Engineer: The surface this antibody Fv covers on its target, a Vibrio ComF family protein, is mostly helical, with exposed hydrophobic side chains among polar and charged ones.

Target sequence: MSHESRLCGQCLKSPPPWHTMQCVGDYRYPLSLFIQKIKQQRQFWLLPPFIKMLQQHVPKPAPVLISVPMVWYQELWRGFNLSEMMAQQLSAACPDSQVQQQVFKKHLNTPKQKSLDRKSRQKNVRRAFSLQQAPHAKHVAIIDDVVTTGATVKHLSELLLEVGVEKIDIYCLCRTPN

Starting binder: VH: QVQLVQSGAEVKKPGSSVKVSCKASGGTFSYYIYSWVRQAPGQGLEWMGSILPGYDDTNYAQKFQGRVTITADESTSTAYMELSSLRSEDTAVYYCARFDYWGFEHWGQGTLVTVSS VL: DIQMTQSPSSVSASVGDRVTITCRASQGVLFFLNWYQQKPGKAPKLLIYAADYLESGVPSRFSGSGSGTDFTLTISSLQPEDFATYYCQQIFNGMTFGQGTKVEIK

A model of the two together, with the target as the first chain:
């Protein structure tokens, strides 16, 4: 597991709005295989071991846990959100941490946009979410399964800061290397 | 304290269906994984399928795909397993079990289902 | 499906003996392998998870080892309450149990 303790040159110019980031590991074999098995093959019993690993590095999670809302219609049709499963299982294991529903809403339903319009794709990601209600606490965690560029969690963190949240953690299974 | 209490023994005819219940107490129901494992007389353990009740998300062993339906009722904290088109080789003790973080830590008492003409 | 084959199918042993049970997977399962104990008329009990971690409350005379395709459960000094049937289980792809190994009093 890693902490948000390393700053890259890009981070020094524009520091992230979150305060810490904790994950189980990098998005590579074998973690990448297990994420795919959970999402594509519905082998959801593979998730609890990784939640336990995350909990060992975050023994006292934030009092309010907020999952990244659904990003694709396919996941809506399947009836599950891995980030929400993570949040619920972490809350079940940690009674002082509760999942708060309906904090974020996802507006965009475009999993595929043509690559010819990269600027529109960037704008669409930043406009994809809105805040539906304020969190019940000033210390919150955003739960995501995989953090790549961090763009999603950055945007969600900015929304939370606008409504007076004071401390933001990011908990994820993995992040891309670098 | 987690407890899983199953419905009572059943005698069924070939071709019919059986539905076994598993009531959970002593913890959060909706976000733990509940599974059904059977054991024929003198035989080993056989996983049939699992459900994550909060998401109504199921996974079935290939052998039982099409014959087994696993459901859950969050309001009563009860998981169900229904097996259709029963045959004599389906005679077994049927267990429900809760998957906590690496394996099945909590098991029901078992339900004997006897299929005979 | 991943097939799990246990050896031996049974073993006769005396109190104090060292008992070794093996489990072989038809495909690699990394360390996603559990061991259960079952006594007659009772539900199984989790002993070992993730190949070599003892479940809470399990005596230290039990140990697990292995990875990939070959796994071992060892009881270092058999006690009277250890006479039971033991099952391995992989959870890497689906969930598959071995056929069981019965440990009997000699």
């Amino acid at each position: 597991m890693s902490h948000e303790s390393r700053l890259c040159g890009q981070c020094l110019k524009s520091p992230p709005p979150w305060h810490t980031m904790q994950c189980v590991g990098d998005y590579r074999y074998p973690l990448s295989l297990f994420i795919q098995k959970i999402k594509q093959q519905r082998q959801f019993w593979l998730l609890p071991p990784f939640i336990k690993m995350l909990q060992q590095h975050v023994p006292k999670p934030a009092p309010v846990l907020i999952s990244v809302p659904m990003v694709w219609y396919q996941e809506l049709w399947r009836g599950f959100n891995l980030s929400e499963m993570m949040a619920q299982q972490l809350s079940a294991a940690c009674p002082d941490s509760q999942v708060q529903q309906q904090v974020f809403k996802k507006h965009l339903n475009t999993p595929k946009q043509k690559s010819l319009d990269r600027k529109s794709r960037q704008k669409n990601v930043r406009r994809a979410f809105s805040l539906q209600q304020a969190p019940h606490a000033k210390h919150v965690a955003i739960i995501d399964d995989v953090v790549t560029t961090g763009a999603t969690v950055k945007h969600l963190s900015e929304l939370l800061l606008e409504v007076g949240v004071e401390k933001i953690d990011i908990y994820c299974l993995c992040r891309t290397p670098n | 304290q987690v407890q899983l209490v199953q419905s009572g023994a059943e005698v069924k005819k070939p071709g019919s269906s059986v539905k076994v219940s598993c009531k959970a107490s002593g913890g959060t129901f909706s976000y733990y994984i509940y599974s059904w494992v059977r054991q024929a007389p003198g035989q080993g353990l056989e996983w049939m399928g699992s459900i994550l009740p909060g998401y109504d998300d199921t996974n079935y062993a290939q052998k039982f795909q099409g014959r087994v339906t696993i459901t859950a009722d969050e309001s009563t904290s009860t998981a169900y397993m229904e097996l259709s088109s029963l045959r004599s080789e389906d005679t077994a003790v049927y267990y429900c079990a809760r998957f906590d973080y690496w394996g099945f830590e909590h098991w029901g008492q078992g339900t004997l289902v006897t299929v005979s003409s | 499906d991943i097939q799990m084959t246990q050896s031996p199918s049974s073993v006769s042993a005396s109190v104090g003996d060292r008992v070794t049970i093996t489990c072989r997977a038809s495909q690699g399962v990394l360390f996603f392998l559990n061991w259960y104990q079952q006594k007659p008329g009772k539900a199984p009990k989790l002993l070992i998870y993730a190949a070599d971690y003892l479940e809470s409350g399990v005596p230290s005379r039990f140990s697990g080892s292995g990875s990939g395709t070959d796994f071992t459960l060892t009881i270092s000094s058999l006690q009277p309450e250890d006479f039971a049937t033991y099952y391995c289980q992989q959870i890497f792809n689906g969930m598959t149990f071995g056929q069981g190994t019965k440990v009997e009093i000699k």

Analyst: The structures and outcomes here are computed predictions, plausible but not confirmed by measurement. HC and LC mark the binder's heavy and light chains, and residues without either label are the target's. Numbering is sequential along each chain. Each variant is built on and compared with the template, the best design so far.

Engineer: What does HC Y31A/I33K/N59A do to affinity?

Analyst: In CDR-H1, HC Y31 touches Q88, and HC I33 lies against F44, W45 and P48. HC N59, in CDR-H2, meets F44 and W45 and hydrogen-bonds to the backbone of Q41 and R42. Predicted affinity falls sharply, and no reliable pose emerges. Both the trimmed side chains and a charge against hydrophobic residues could contribute.

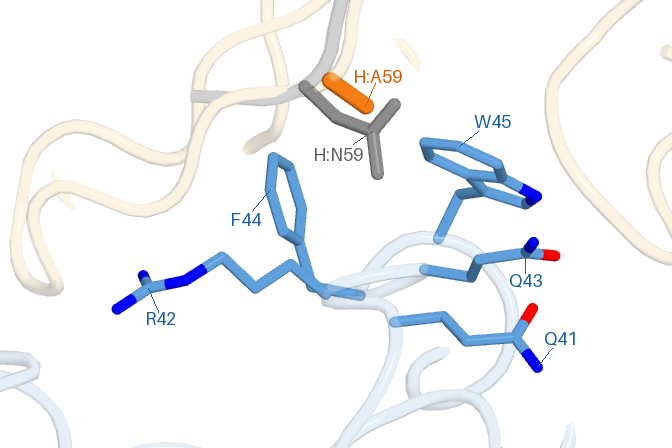
HC N59A is overlaid on the template's pose near target Q41, R42, F44 and W45, with the old side chain gray, the new orange and the target blue. Throughout, dashed lines are the polar contacts of just the one model drawn; the description keeps to bonds found in a majority of the models.

Engineer: Is HC I33T a poorer binder than the template?

Analyst: This changes only the isoleucine against F44, W45 and P48, and the prediction is an equivalent binder, so the template stays. Threonine just grazes F44 and W45, while HC S50 loses F44 and HC Y55 loses E84. Full isoleucine packing seems dispensable.

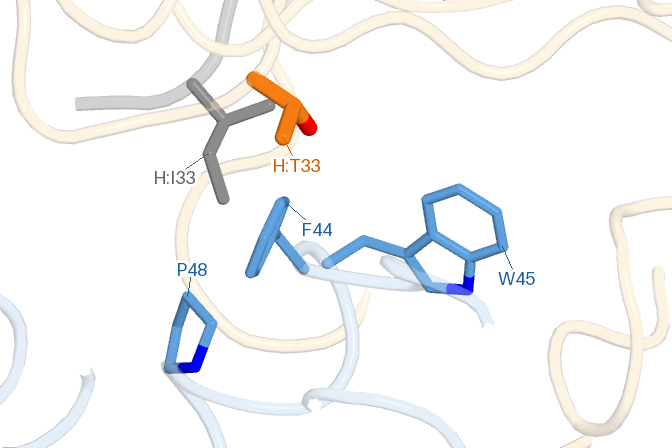
HC I33T is shown with target F44, W45 and P48.

Engineer: Imagine a version differing only by HC I33E/HC T58M/LC G94S. How does it compare?

Analyst: Besides that isoleucine, it replaces HC T58 in CDR-H2, which skims R42 and F44, and LC G94 in CDR-L3, whose backbone hydrogen-bonds to Q43. Modelled affinity is far lower, with no dependable structure. Burying glutamate or crowding the glycine's position may be costly, but the effects cannot be separated.

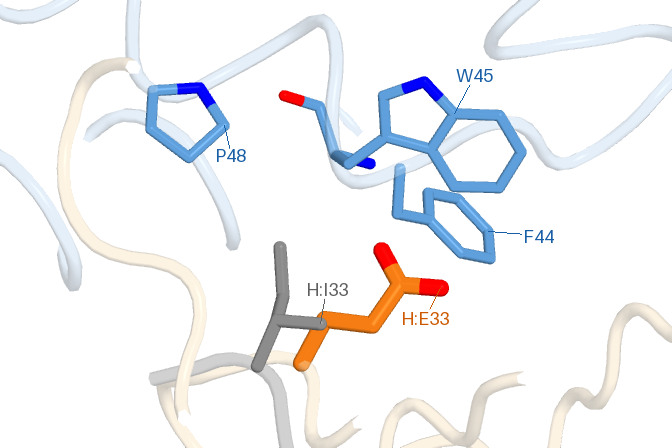
HC I33E appears beside target F44, W45 and P48.

Engineer: Suppose HC L52E goes in. What happens to binding?

Analyst: This CDR-H2 leucine rests on F44 and M85. Predicted binding decreases greatly. The pose is uncertain, but a carboxylate probably pays heavily to shed water between two nonpolar side chains.

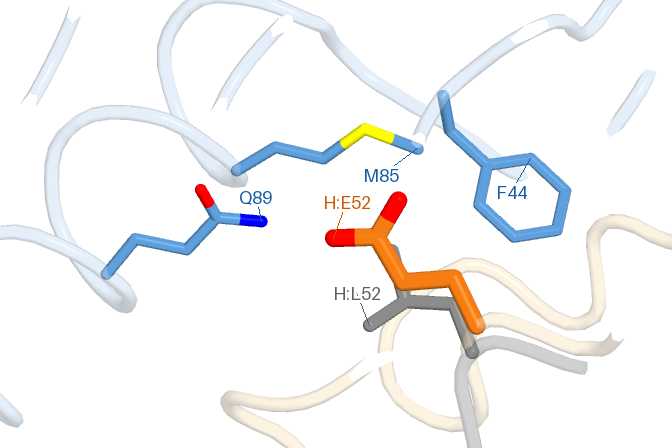
HC L52E is overlaid on the template's pose near target F44, M85 and Q89.

Engineer: What does LC M95P do to affinity?

Analyst: The methionine, in CDR-L3, sits against W45. Replacing it lowers computed affinity. Proline still touches W45, but LC N93 trades its hydrogen bond to Q43 for bonds to K37 and W45, and HC N59 loses its bond to Q41. The rigid ring may reshape the loop unfavorably.

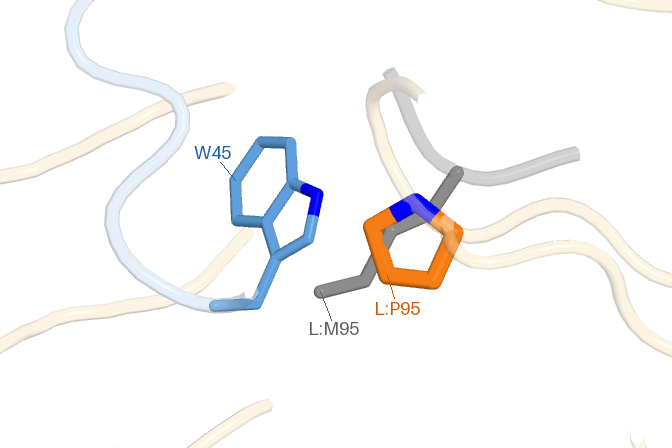
LC M95P is shown with target W45.

Engineer: Is HC N59D a poorer binder than the template?

Analyst: This is the asparagine bonded to the Q41 and R42 backbone, beside F44 and W45. Yes, the variant is predicted to be much poorer, and it cannot be placed reliably. Aspartate is similar in size but charged and unable to donate hydrogen bonds, which suggests that the amide matters.

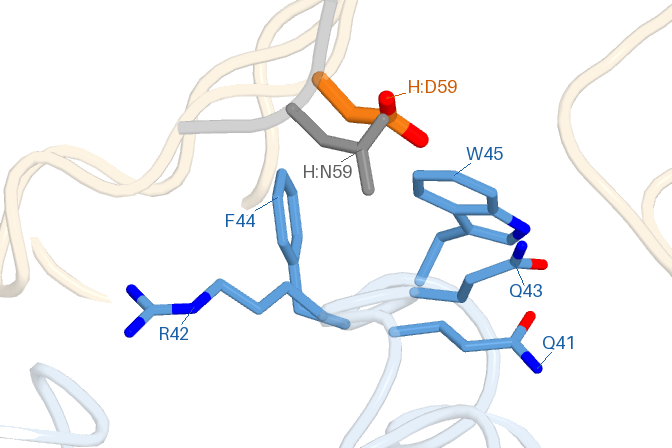
HC N59D appears with target Q41, R42, F44 and W45.

Engineer: Picture the template with only HC F99L. How does affinity compare?

Analyst: This CDR-H3 phenylalanine contacts W45 and P48. Expected affinity is far lower. No trustworthy pose shows why, but leucine is also hydrophobic, so the ring's size and flat face probably count.

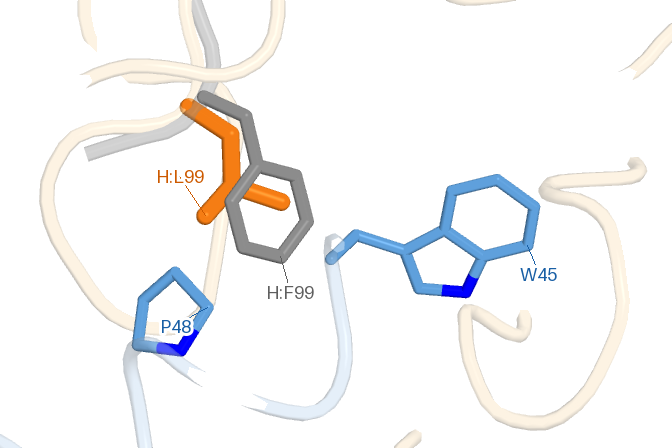
HC F99L is overlaid on the template's pose beside target W45 and P48.

Engineer: What happens to binding with HC Y55F/LC F32H?

Analyst: HC Y55, in CDR-H2, touches F80, E84 and M85 and hydrogen-bonds to the backbone of the last two. LC F32, in CDR-L1, lies on F34 and L46. Predicted binding drops steeply, leaving the pose unresolved. The missing hydroxyl, the more polar histidine or both could be responsible.

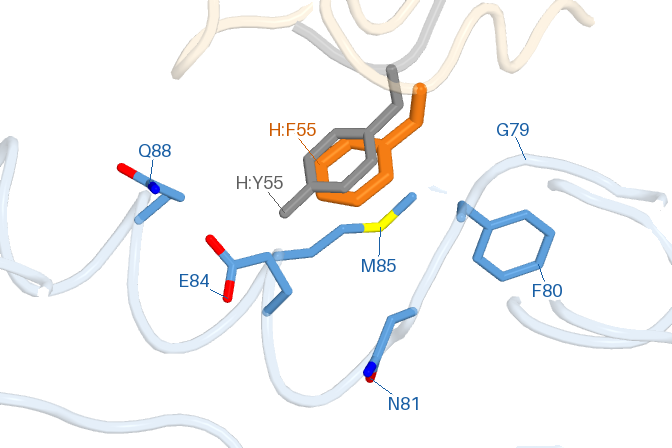
HC Y55F is overlaid on the template's pose near target F80, E84 and M85.

Engineer: What does LC F32L/I91R do to affinity?

Analyst: LC F32 covers F34 and L46, while LC I91, in CDR-L3, hydrogen-bonds through its backbone to W45. The pair greatly lowers modelled affinity and gives no convincing complex. Leucine may cover less surface, and a long, charged arginine may fit poorly near W45.

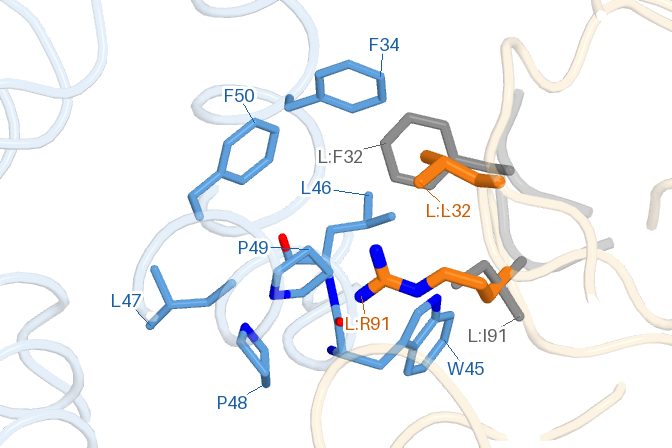
LC F32L/I91R is overlaid on the template's pose near target F34, W45 and L46.

Engineer: Is LC F92D/M95V a poorer binder?

Analyst: In CDR-L3, LC F92 contacts L33 and F34 and makes a backbone hydrogen bond to K37, while LC M95 meets W45. Yes, it is predicted to be far poorer, with its placement unclear. Both replacements reduce nonpolar surface, and aspartate probably suits L33 and F34 badly.

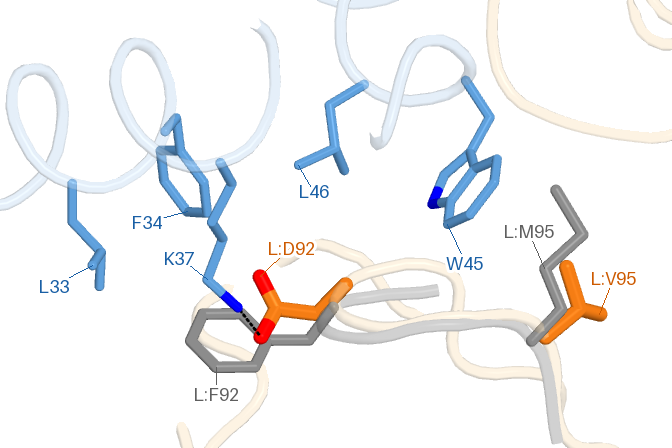
LC F92D/M95V is shown with target L33, F34, K37 and W45.

Engineer: Imagine HC N59D/HC F99L/LC F92D. How does that compare?

Analyst: HC N59 holds the Q41 and R42 backbone, HC F99 meets W45 and P48, and LC F92 covers L33 and F34. Computed affinity is far lower, without a credible pose. Each HC replacement is very damaging alone, so this says little about LC F92D.

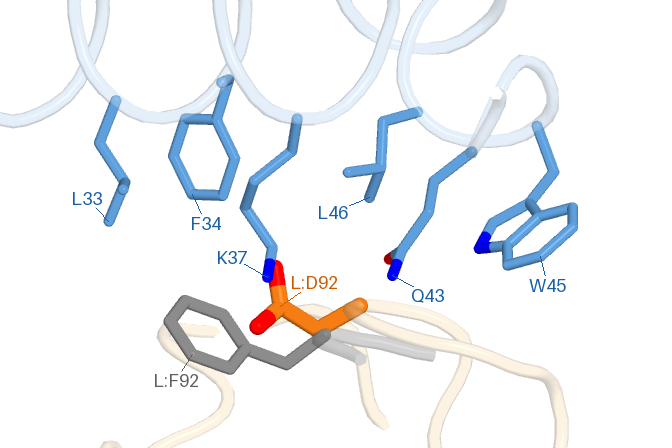
LC F92D is overlaid on the template's pose near target L33, F34 and K37.

Engineer: Suppose HC I51F/LC N93D goes in. What happens?

Analyst: HC I51, in CDR-H2, only brushes F44, and LC N93, in CDR-L3, hydrogen-bonds to Q43. Predicted binding increases, and this becomes the template. LC D93 keeps that bond and adds a salt bridge to K37. HC F51 still hardly reaches F44, and HC Y55 loses E84. The charge pair is the likeliest explanation, though neither replacement is tested alone.

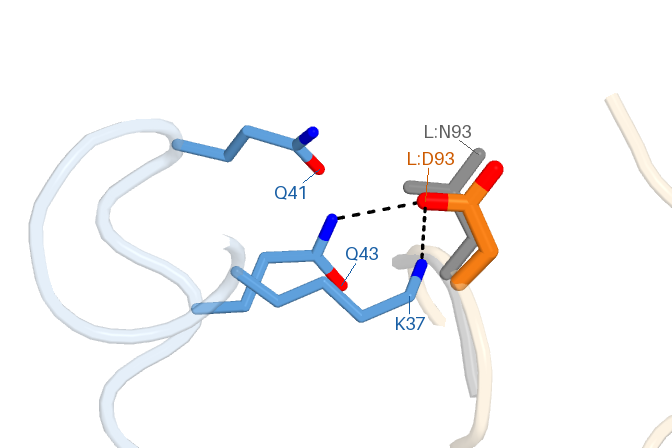
LC N93D appears with target K37, Q41 and Q43.

Engineer: What does HC L52F/HC F99Y/LC F92Q do to affinity?

Analyst: In this template, HC L52 touches F44 and M85, HC F99 touches W45, and LC F92 meets L33, F34 and K37. Modelled affinity falls. HC F52 keeps both partners, and HC Y99 adds P48 and a hydrogen bond to the W45 backbone. LC Q92 retains only F34, a loss that may outweigh those additions.

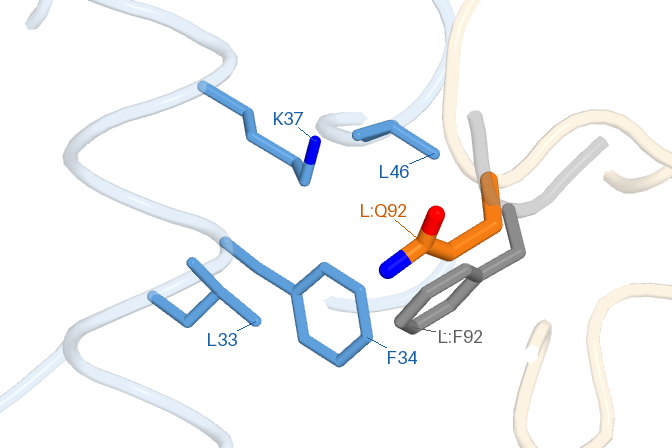
LC F92Q is shown with target L33, F34, K37 and L46.

Engineer: Is HC D57N a poorer binder than the template?

Analyst: This CDR-H2 aspartate lies against R42 and F44 and forms a salt bridge with R42. No, the variant is predicted to bind better and becomes the template. Asparagine keeps only F44, while HC Y32 gains A92 and HC Y55 gains N81. Perhaps holding a charge beside F44 costs more than the salt bridge repays.

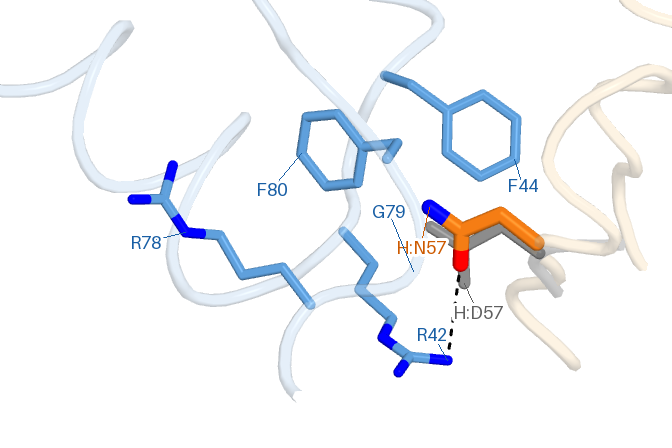
HC D57N appears with target R42, F44 and F80.

Engineer: Imagine adding HC N57L/HC Y101W/LC E55Q. How does affinity compare?

Analyst: HC N57 touches F44, HC Y101 in CDR-H3 touches K52, and LC E55 in CDR-L2 has no consistent target contact. Predicted affinity is higher, and all three are kept. HC L57 reaches R42, F44 and F80, HC W101 spans P48, K52 and A93, and LC Q55 still has no regular partner. LC F32 gains F50, while HC Y32, HC S50 and HC Y55 lose A92, W45 and G79, respectively. Broader nonpolar packing plausibly helps, but no single replacement can take the credit.

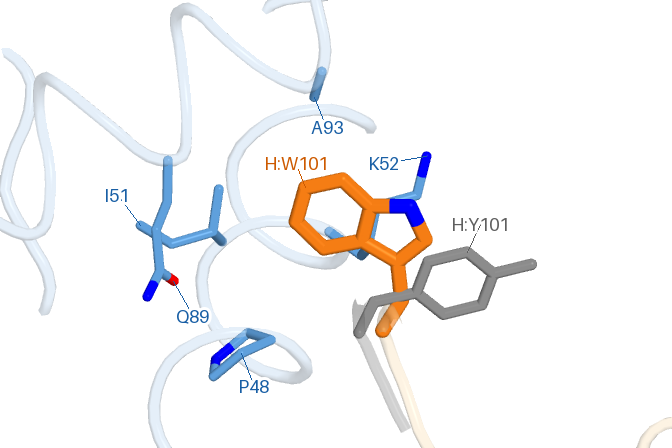
HC Y101W is shown with target P48, K52 and A93.

Engineer: Which design is best overall?

Analyst: That one, carrying HC I51F/D57L/Y101W and LC E55Q/N93D relative to the start. Its predicted binding is far better than the starting design's, and its interface is modelled with confidence.

Final binder: VH: QVQLVQSGAEVKKPGSSVKVSCKASGGTFSYYIYSWVRQAPGQGLEWMGSFLPGYDLTNYAQKFQGRVTITADESTSTAYMELSSLRSEDTAVYYCARFDWWGFEHWGQGTLVTVSS VL: DIQMTQSPSSVSASVGDRVTITCRASQGVLFFLNWYQQKPGKAPKLLIYAADYLQSGVPSRFSGSGSGTDFTLTISSLQPEDFATYYCQQIFDGMTFGQGTKVEIK

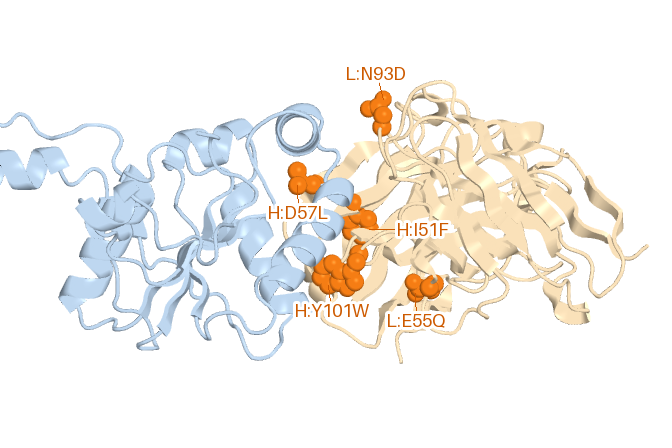
The final complex shows the target in pale blue and the binder in pale orange, with side chains that differ from the start as orange spheres.

Engineer: What does this target want from a binder?

Analyst: The predictions favor a largely nonpolar surround for F44 and W45, with a hydrophobic side chain at HC 52, an aromatic ring at HC 99, methionine over proline at LC 95 and a hydrogen-bonding amide at HC 59. HC 57 does better uncharged, and HC 33 accepts isoleucine or threonine.

On the less certain evidence of combined replacements, they favor phenylalanines at LC 32 and LC 92 against F34, tyrosine at HC 55, tryptophan at HC 101 and aspartate at LC 93 facing K37. They argue against shrinking the aromatic contacts or placing charges against the hydrophobic center.